A lone tryptophan, set on a helix with a lysine nearby on either side, marked this binding site on the RGS domain of Caenorhabditis elegans regulator of G-protein signaling rgs-11. The binder was an antibody Fv. All structures and binding outcomes described here were computed, not measured.

Target sequence: SPGLLAASKYGCALFIQFLKQQTSENEVDFWLDCQKFRSSTAKISWKNKEVHRILDQFLSSSAPRKIDMETSILARCMEYVEHIEGWKYTFDVAQAYVGLKFPKESHKKFLEDPLYLDLL

Starting design: VH: EVQLVQSGAEVKKPGASVKVSCKASGYTFTDYAIHWVRQAPGQGLEWIGYIYPRSGRTTYARKFQGRVTMTADTSTSTVYMELSSLRSEDTAVYYCARYLSPYTLAFGYWGQGTLVTVSS VL: DVQVTQSPSSLSASVGDRVTITCRSSQSLTEEDGDNDLSWYLHKPGKAPQLLIYEGSKRASGVPDRFSGSGSGTDFTLTISSLQPEDFATYYCQQTSDLPFTFGQGTKVEIK

Computed backbone of the complex, before any changes:
């Protein structure tokens, strides 16, 4: 299961690499950055820096690693960015949207992929 | 070139209100919060609060809650800070300030200051 | 609220002296990535404050090399390696780890 692979640092890294082969690297990296942001206990200075980094890297009109995002979801992210306290929910809706693009049963496909099989 | 230009000195009686302006230029006005900091005679610097011009989002230090109102006019790129129910201890130089960059919560840009004198 | 306390409150020094000002915080200002949520400002009467150091040790653009910041956790230091006549001023540290942002009470540096 995806949860079992996530519990193993080595297995988690291989699964992430596999996902990047199956979908856009930018979307996977965005999703992972949002997860780190959401779970972070860092203070407002770091959270403010990270909010702007994620926005500028993936979501702004001139982002070098721009991902596809619905206008309403982006507007919701922007609404929360102006809380300089680094509100932990800032990217939750955007993260979920991107997550829906990951292939269903990607765990099953990974277990059959040479990346995993070569591990054995 | 980023500039913050403040309105001129004010003399007020106790119980009155004062409204200080801060006109911004040289950057995209709606992309940064404007903070207000004051210094009373013989005292250190004291943070009052901030406004984000795009949304009008404000946060005030607890000491000023109920007496301070900040507003923004995006058509003139101007922020206002209004302090009501003035007391003699509100005599101070009031500064507006902006972060060095979106990533950094350090005040890299300051207005020239506005002296507000409250005397009977 | 996070409190920051400066030492000394004032000092007198000669041109060319090494000057050290300390700032102590009521809680750690160091993030997991090693960044420090502390800034230093120079303030002269009749002028706006000027940012000298941000994130504990990074010198703002245009600030001379003689100004340096160091420290981590709760203890931070501003050092002026060779004091110049234009350096007489009041210096403030500021934490940006939590709201409300708070400043030290200031250190007045007077040139003998």
């Amino acid at each position: 299961s995806p949860g079992l692979l996530a519990a193993s640092k080595y297995g988690c890294a291989l699964f992430i690499q596999f996902l990047k082969q199956q979908t856009s690297e930018n979307e996977v990296d965005f999703w992972l950055d949002c997860q780190k942001f959401r779970s972070s206990t860092a203070k407002i200075s770091w959270k403010n820096k990270e909010v702007h980094r994620i926005l500028d890297q993936f979501l702004s009109s001139s982002a070098p690693r721009k991902i596809d995002m619905e206008t309403s979801i982006l507007a919701r992210c922007m609404e929360y960015v102006e809380h300089i306290e680094g509100w932990k929910y800032t990217f939750d809706v955007a993260q979920a949207y991107v997550g829906l693009k990951f292939p269903k049963e990607s765990h099953k496909k990974f277990l059959e992929d040479p990346l995993y099989l070569d591990l054995l | 070139e980023v500039q913050l230009v403040q309105s001129g000195a004010e003399v007020k009686k106790p119980g009155a209100s004062v409204k200080v302006s801060c006109k911004a230029s040289g950057y995209t006005f709606t992309d940064y919060a404007i903070h207000w900091v004051r210094q009373a005679p013989g005292q250190g610097l004291e943070w009052i609060g901030y406004i984000y011009p795009r949304s009008g989002r404000t946060t005030y230090a607890r000491k000023f809650q109920g007496r301070v109102t900040m507003t923004a006019d995006t058509s003139t790129s101007t922020v206002y800070m209004e302090l009501s129910s003035l007391r003699s201890e509100d005599t101070a130089v009031y500064y507006c300030a902006r972060y060095l960059s979106p990533y950094t919560l350090a005040f890299g840009y300051w207005g020239q200051g506005t002296l507000v004198t409250v005397s009977s | 609220d996070v409190q920051v306390t400066q030492s000394p409150s004032s000092l007198s020094a000669s041109v060319g002296d090494r000057v050290t000002i300390t700032c102590r915080s009521s809680q750690s200002l160091t993030e997991e990535d090693g960044d420090n949520d502390l800034s230093w400002y120079l303030h002269k009467p009749g002028k706006a404050p000027q940012l000298l150091i941000y994130e504990g040790s990074k010198r703002a653009s245009g600030v001379p090399d003689r100004f340096s910041g160091s420290g981590s956790g709760t203890d931070f230091t501003l050092t002026i390696s060779s004091l110049q006549p234009e350096d007489f001023a009041t210096y403030y540290c500021q934490q940006t780890s939590d709201l409300p942002f708070t400043f030290g009470q200031g250190t007045k540096v007077e040139i003998k």

Numbering is sequential along each chain. Binder residues carry the label VH or VL, and unlabelled residues belong to the target. Each candidate was built on the template, the best design up to that point.

At the start, the VL loops surrounded Lys43, Ile44, Ser45, Trp46 and Lys49. CDR-H3 followed the helix toward His52 and Asp56, while CDR-H2 faced a second patch running from Glu82 to Glu85.

## Candidate 1

With VH Arg54Trp and VH Tyr103Asn, predicted binding was far weaker than at the start. VH Arg54 had formed a salt bridge with Glu82, while VH Tyr103 had lain against Lys49, His52 and Arg53 and hydrogen-bonded to Asp56. The new residues could not be placed reliably, so the lost charge and aromatic surface were only plausible causes.

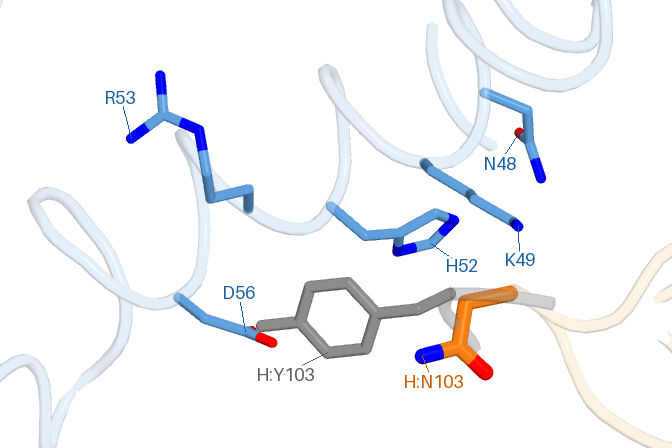
VH Tyr103Asn near Lys49, His52, Arg53 and Asp56, with the old side chain gray, the new one orange and target residues blue. Each close-up shows one of several predicted models, with close polar atoms joined by dashes; the text counts only contacts that most of the models share.

## Candidate 2

VH Tyr99Val, VL Glu55Gln and VL Asp98Phe came out ahead in the prediction and entered the template. In CDR-L3, VL Asp98 had only grazed Ile44, whereas phenylalanine rested against Lys43, whose long hydrocarbon stem can suit a ring. VL Thr30 and VL Thr96 gained hydrogen bonds to Lys43 and Ser45, respectively. Neither VH Val99 nor VL Gln55 held a steady contact, so the gain came despite losing the salt bridge from VL Glu55 to Lys49.

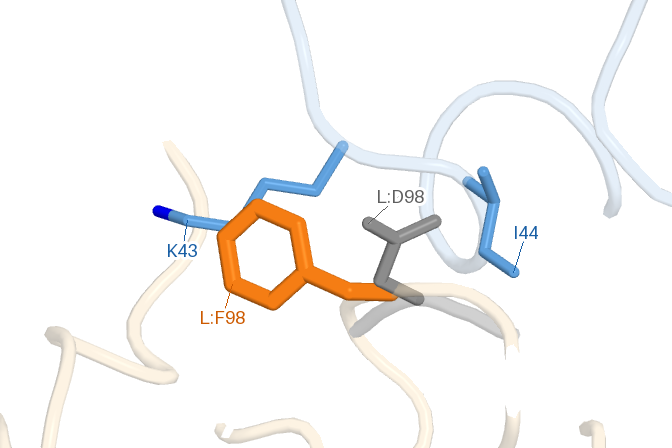
VL Asp98Phe beside Lys43 and Ile44.

## Candidate 3

VH Ser55Pro with VL Glu31Asp made the modelled interface deteriorate. Proline lacked the hydroxyl that had bonded to Glu82. In CDR-L1, VL Glu31 had touched Lys43 and Trp46 and hydrogen-bonded to their backbones; the shorter aspartate paired with Lys49 instead. Either loss could have mattered.

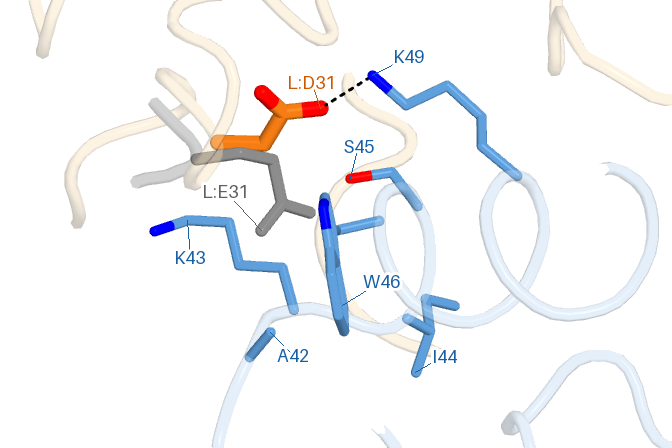
VL Glu31Asp near Lys43, Trp46 and Lys49.

## Candidate 4

VH Leu105Ser and VL Leu99His left predicted binding about the same, and the template was kept. VH Leu105 in CDR-H3 had contacted Ile44, Ser45, Asn48 and Ile84, whereas serine offered a hydrogen bond to Ser45. VL His99 retained the leucine's contact with Ile44 and added Ile84, perhaps compensating.

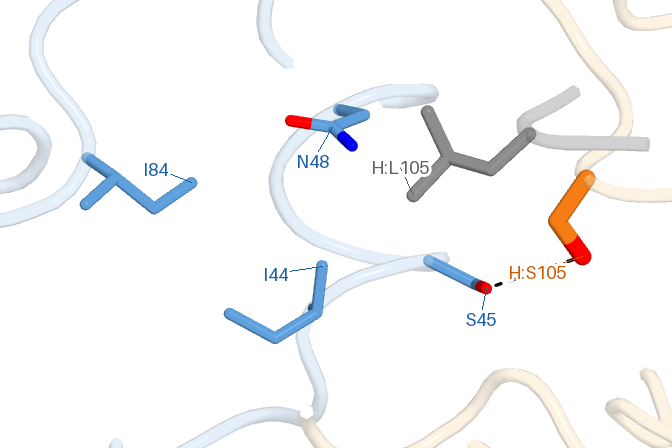
VH Leu105Ser among Ile44, Ser45, Asn48 and Ile84.

## Candidate 5

VH Ser55His plus VL Phe98Arg scored about level with the template and was set aside. Histidine preserved hydrogen bonding to Glu82 and also reached Glu79, but arginine gave up the phenylalanine's contact with Lys43. Gains on one patch may have offset losses on the other.

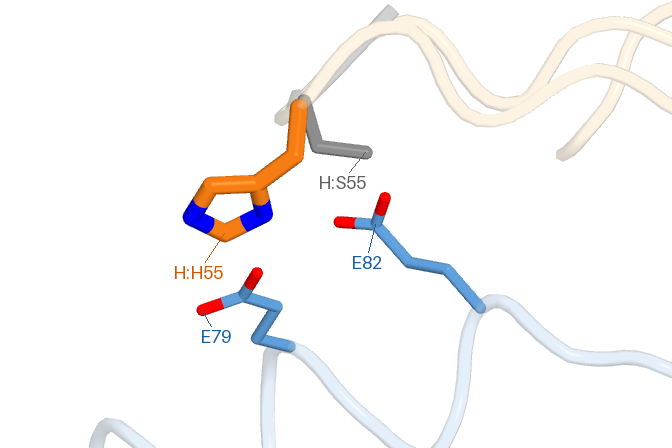
VH Ser55His beside Glu79 and Glu82.

## Candidate 6

The candidate carrying VH Arg57Ile and VH Pro102Arg was expected to be a stronger binder and became the template. In CDR-H3, VH Arg102 kept the proline's backbone hydrogen bonds to Asn48 and His52 and added a salt bridge to Asp56. In CDR-H2, VH Ile57 still lay against Glu82 and His83, though without the hydrogen bond to His83. The new charge pair offered a plausible explanation, but neither replacement was tested alone.

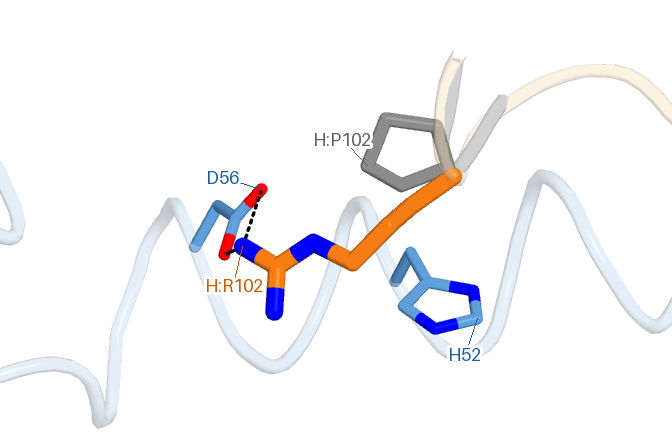
VH Pro102Arg with His52 and Asp56.

## Candidate 7

VH His35Tyr, VH Tyr52His and VL Glu31Gln made no clear difference to the prediction and were not retained. The larger VH Tyr35 settled against Ile84, previously only brushed, and either ring at VH position 52 contacted Glu82. VL Gln31 held on to Trp46 but exchanged Lys43 for Ser45.

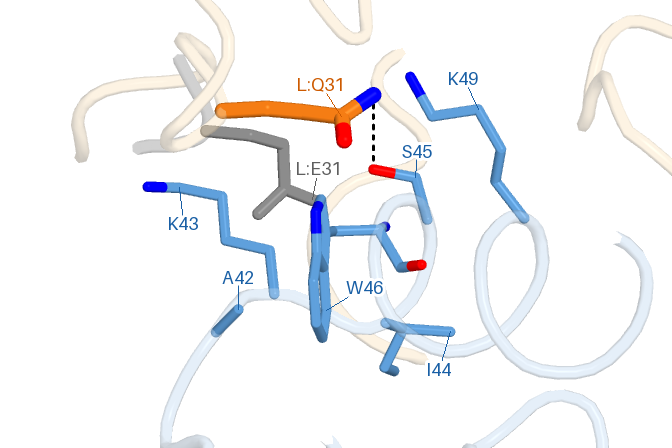
VL Glu31Gln near Lys43, Ser45 and Trp46.

## Candidate 8

VL Glu31Asp and VL Phe98Asp together scored below the template. VL Asp31 again paired with Lys49 at the expense of hydrogen bonds to the Lys43 and Trp46 backbones. VL Asp98 still touched Lys43, though a small acid offers less nonpolar surface than a ring. VL Thr30 also lost its bond to Lys43, suggesting a looser fit there.

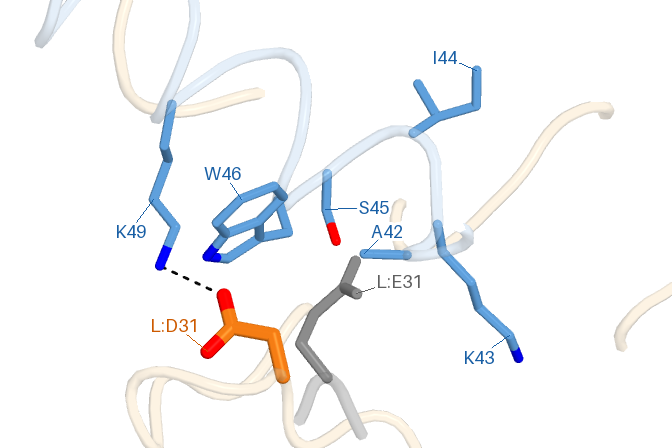
VL Glu31Asp alongside Lys43, Trp46 and Lys49.

## Candidate 9

After VH Arg102Thr, VL Glu31Thr and VL Thr96Val, predicted binding was weaker. Each removed polar contacts. VH Thr102 could not form the salt bridge to Asp56, VL Thr31 hardly reached Lys43 or Trp46, and VL Val96, with a methyl in place of a hydroxyl, no longer bonded to Ser45. Their separate costs remained unknown.

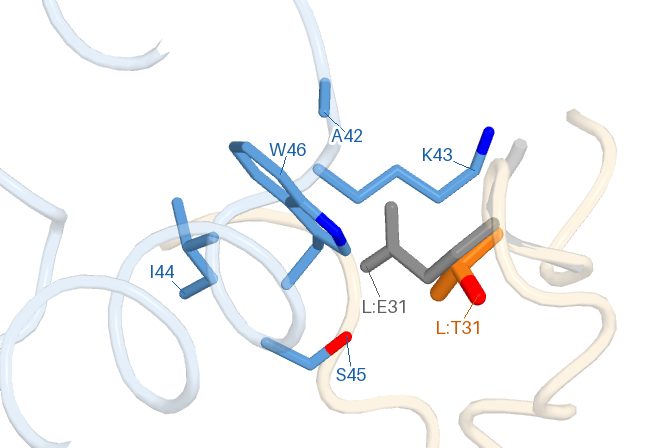
VL Glu31Thr near Lys43, Ser45 and Trp46.

## Candidate 10

VH Arg102Pro and VL Phe98Asp, both returns to starting residues, came out far behind in the prediction. Proline kept the backbone bonds but lost the salt bridge to Asp56. Aspartate gained one to Lys43, while VL Thr30 and VL Glu31 lost hydrogen bonds to that lysine and VH Leu105 left Ile44. The added charge pair apparently could not repay these losses.

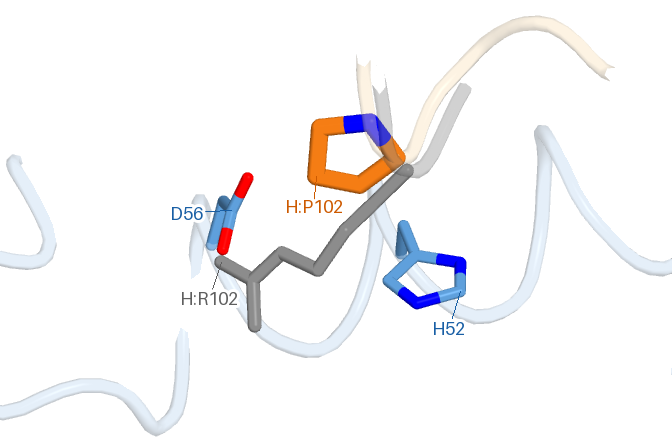
VH Arg102Pro with His52 and Asp56.

## Candidate 11

With VL Thr96Asp and VL Leu99Tyr in CDR-L3, predicted binding was essentially unchanged, and the template stood. Aspartate reproduced the threonine's hydrogen bonds to Ser45. Tyrosine stayed on Ile44 while trading Glu85 for Ile84, so both seemed to fill their predecessors' roles.

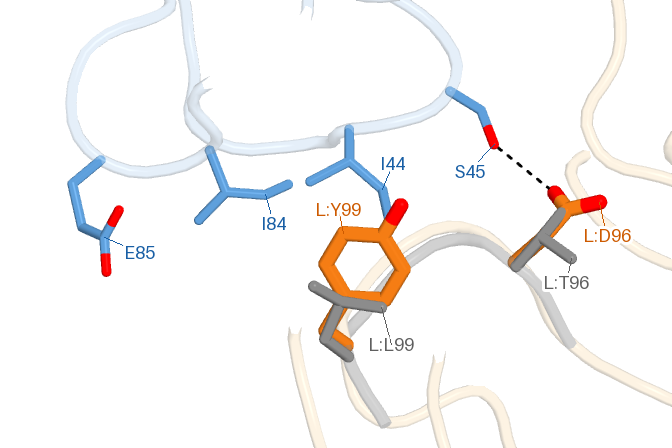
VL Leu99Tyr and VL Thr96Asp with Ile44, Ser45, Ile84 and Glu85.

## Candidate 12

VH Ala33Asn and VH Ser55Pro improved the modelled interface and were carried forward. In CDR-H1, where alanine had made no lasting contact, asparagine hydrogen-bonded to the Glu82 backbone. Proline gave up the serine's bond to Glu82 and leaned on Glu79, while VH Tyr52 gained contacts with Met78, Glu79 and Tyr80.

This broader fit seemed to outweigh the lost salt bridges from VH Arg54 to Glu82 and from VH Arg102 to Asp56. The same proline had appeared in candidate 3, which fell behind, so its context probably mattered.

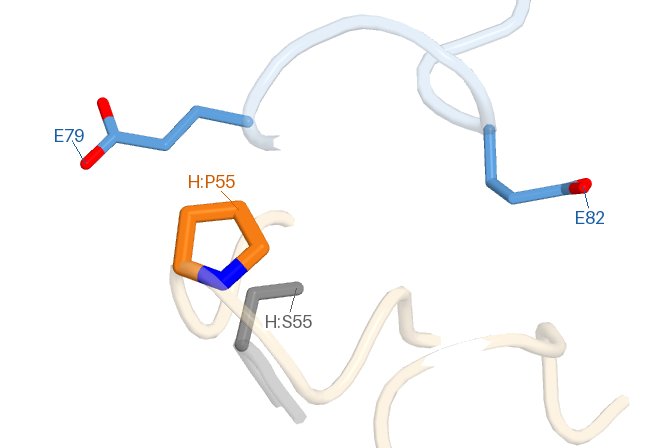
VH Ser55Pro beside Glu79 and Glu82.

## Candidate 13

VH Asp31Gly with VL Glu31Asp scored roughly even with the new template and was not adopted. VH position 31 only skimmed Glu82 in either form. VL Asp31 exchanged Lys43 and Trp46 for Ser45 and Lys49. A new bond from VL Glu32 to the Lys43 backbone and the restored salt bridge from VH Arg102 to Asp56 may have cushioned that shift.

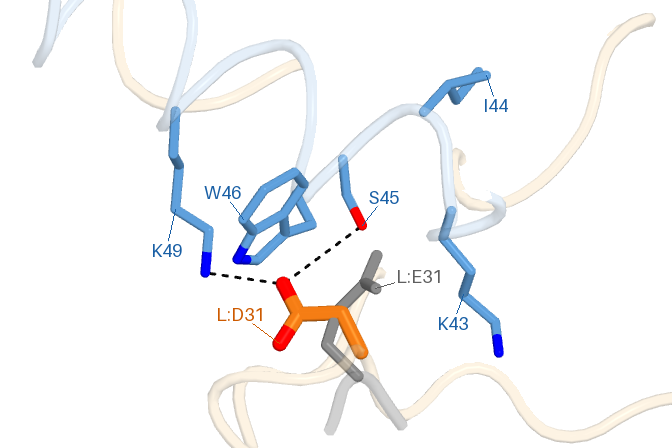
VL Glu31Asp among Lys43, Ser45, Trp46 and Lys49.

## Candidate 14

VH Asn33Ser, VH Pro55Ser and VL Asp33Asn gave a candidate expected to be a weaker binder. VH Ser55 and VH Arg54 regained their bonds to Glu82, but the short VH Ser33 lost contact and VH Tyr52 released Met78 and Glu79. The neutral VL Asn33 also forfeited a salt bridge to Lys49, so both patches may have suffered.

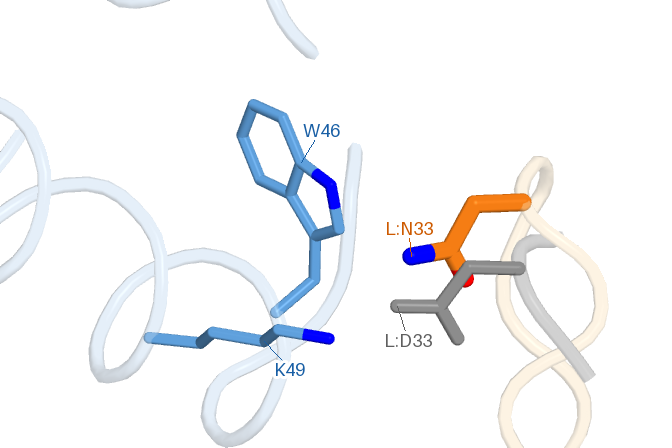
VL Asp33Asn near Trp46 and Lys49.

## Candidate 15

With VH Ile57Arg and VH Arg102Tyr, the modelled interface deteriorated sharply. VH Arg57 kept the contact with His83 and added a salt bridge to Glu79, but VH Tyr52 lost Met78 and Glu79. VH Tyr102 still touched His52 without the backbone bond to it. These disturbances possibly outweighed the new charge pair.

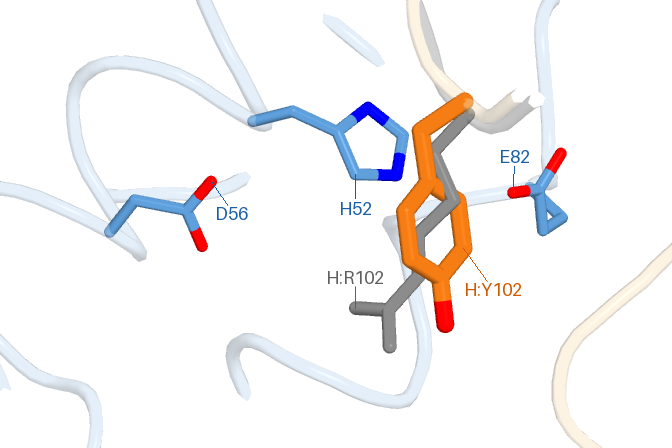
VH Arg102Tyr with His52, Asp56 and Glu82.

## Candidate 16

VH Ile57Arg paired with VH Arg102Asn scored far below the template. VH Arg57 now bonded to Tyr80, and VH Tyr52 lost Glu79 and Tyr80. VH Asn102 preserved the arginine's contacts, so those did not explain the drop. Both this candidate and the previous one disturbed VH Tyr52 and removed a positive charge near Asp56, and the two effects could not be separated.

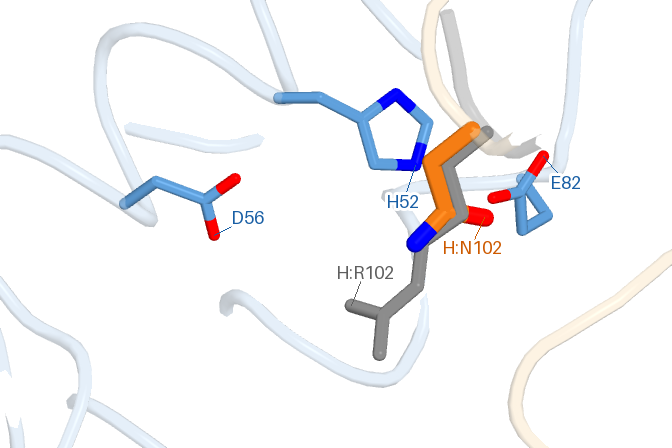
VH Arg102Asn with His52, Asp56 and Glu82.

## The final design

Candidate 12 was the best overall, with far stronger predicted binding than the start and moderate confidence in its modelled interface. It carried VH Ala33Asn, VH Ser55Pro, VH Arg57Ile, VH Tyr99Val, VH Pro102Arg, VL Glu55Gln and VL Asp98Phe.

Final sequence: VH: EVQLVQSGAEVKKPGASVKVSCKASGYTFTDYNIHWVRQAPGQGLEWIGYIYPRPGITTYARKFQGRVTMTADTSTSTVYMELSSLRSEDTAVYYCARVLSRYTLAFGYWGQGTLVTVSS VL: DVQVTQSPSSLSASVGDRVTITCRSSQSLTEEDGDNDLSWYLHKPGKAPQLLIYQGSKRASGVPDRFSGSGSGTDFTLTISSLQPEDFATYYCQQTSFLPFTFGQGTKVEIK

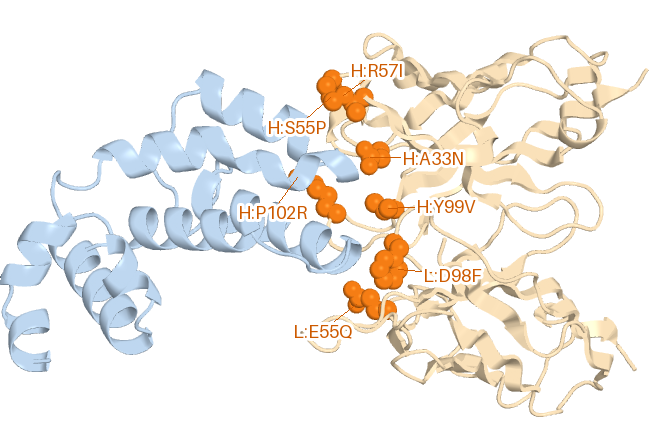
The final complex, with the target pale blue, the binder pale orange and side chains that differ from the start as orange spheres.

Around Lys43 to Lys49, the predictions favored nonpolar cover from VL Phe98, VL Leu99, VL Phe101 and VH Leu105, a hydrogen-bonding side chain at VL position 96, a long polar one at VL position 31, and acids at VL positions 33 and 35 facing Lys49. Near His52 and Asp56, they favored the positive VH Arg102 beside the aromatic VH Tyr103. Across Met78 to Glu85, they favored hydrogen bonds to the target backbone from VH Asn33, VH Tyr50 and VH Tyr52, supported by the nonpolar VH Pro55 and VH Ile57.

Because replacements always came in groups, these preferences were inferences. Within that limit, the predictions argued against replacing VH Arg102, removing VH Arg54 and VH Tyr103 together, or restoring VH Arg57 or VL Asp98. No candidate that shortened VL Glu31 came out ahead, and a new salt bridge was no assurance of stronger predicted binding when packing and backbone hydrogen bonds were lost alongside it.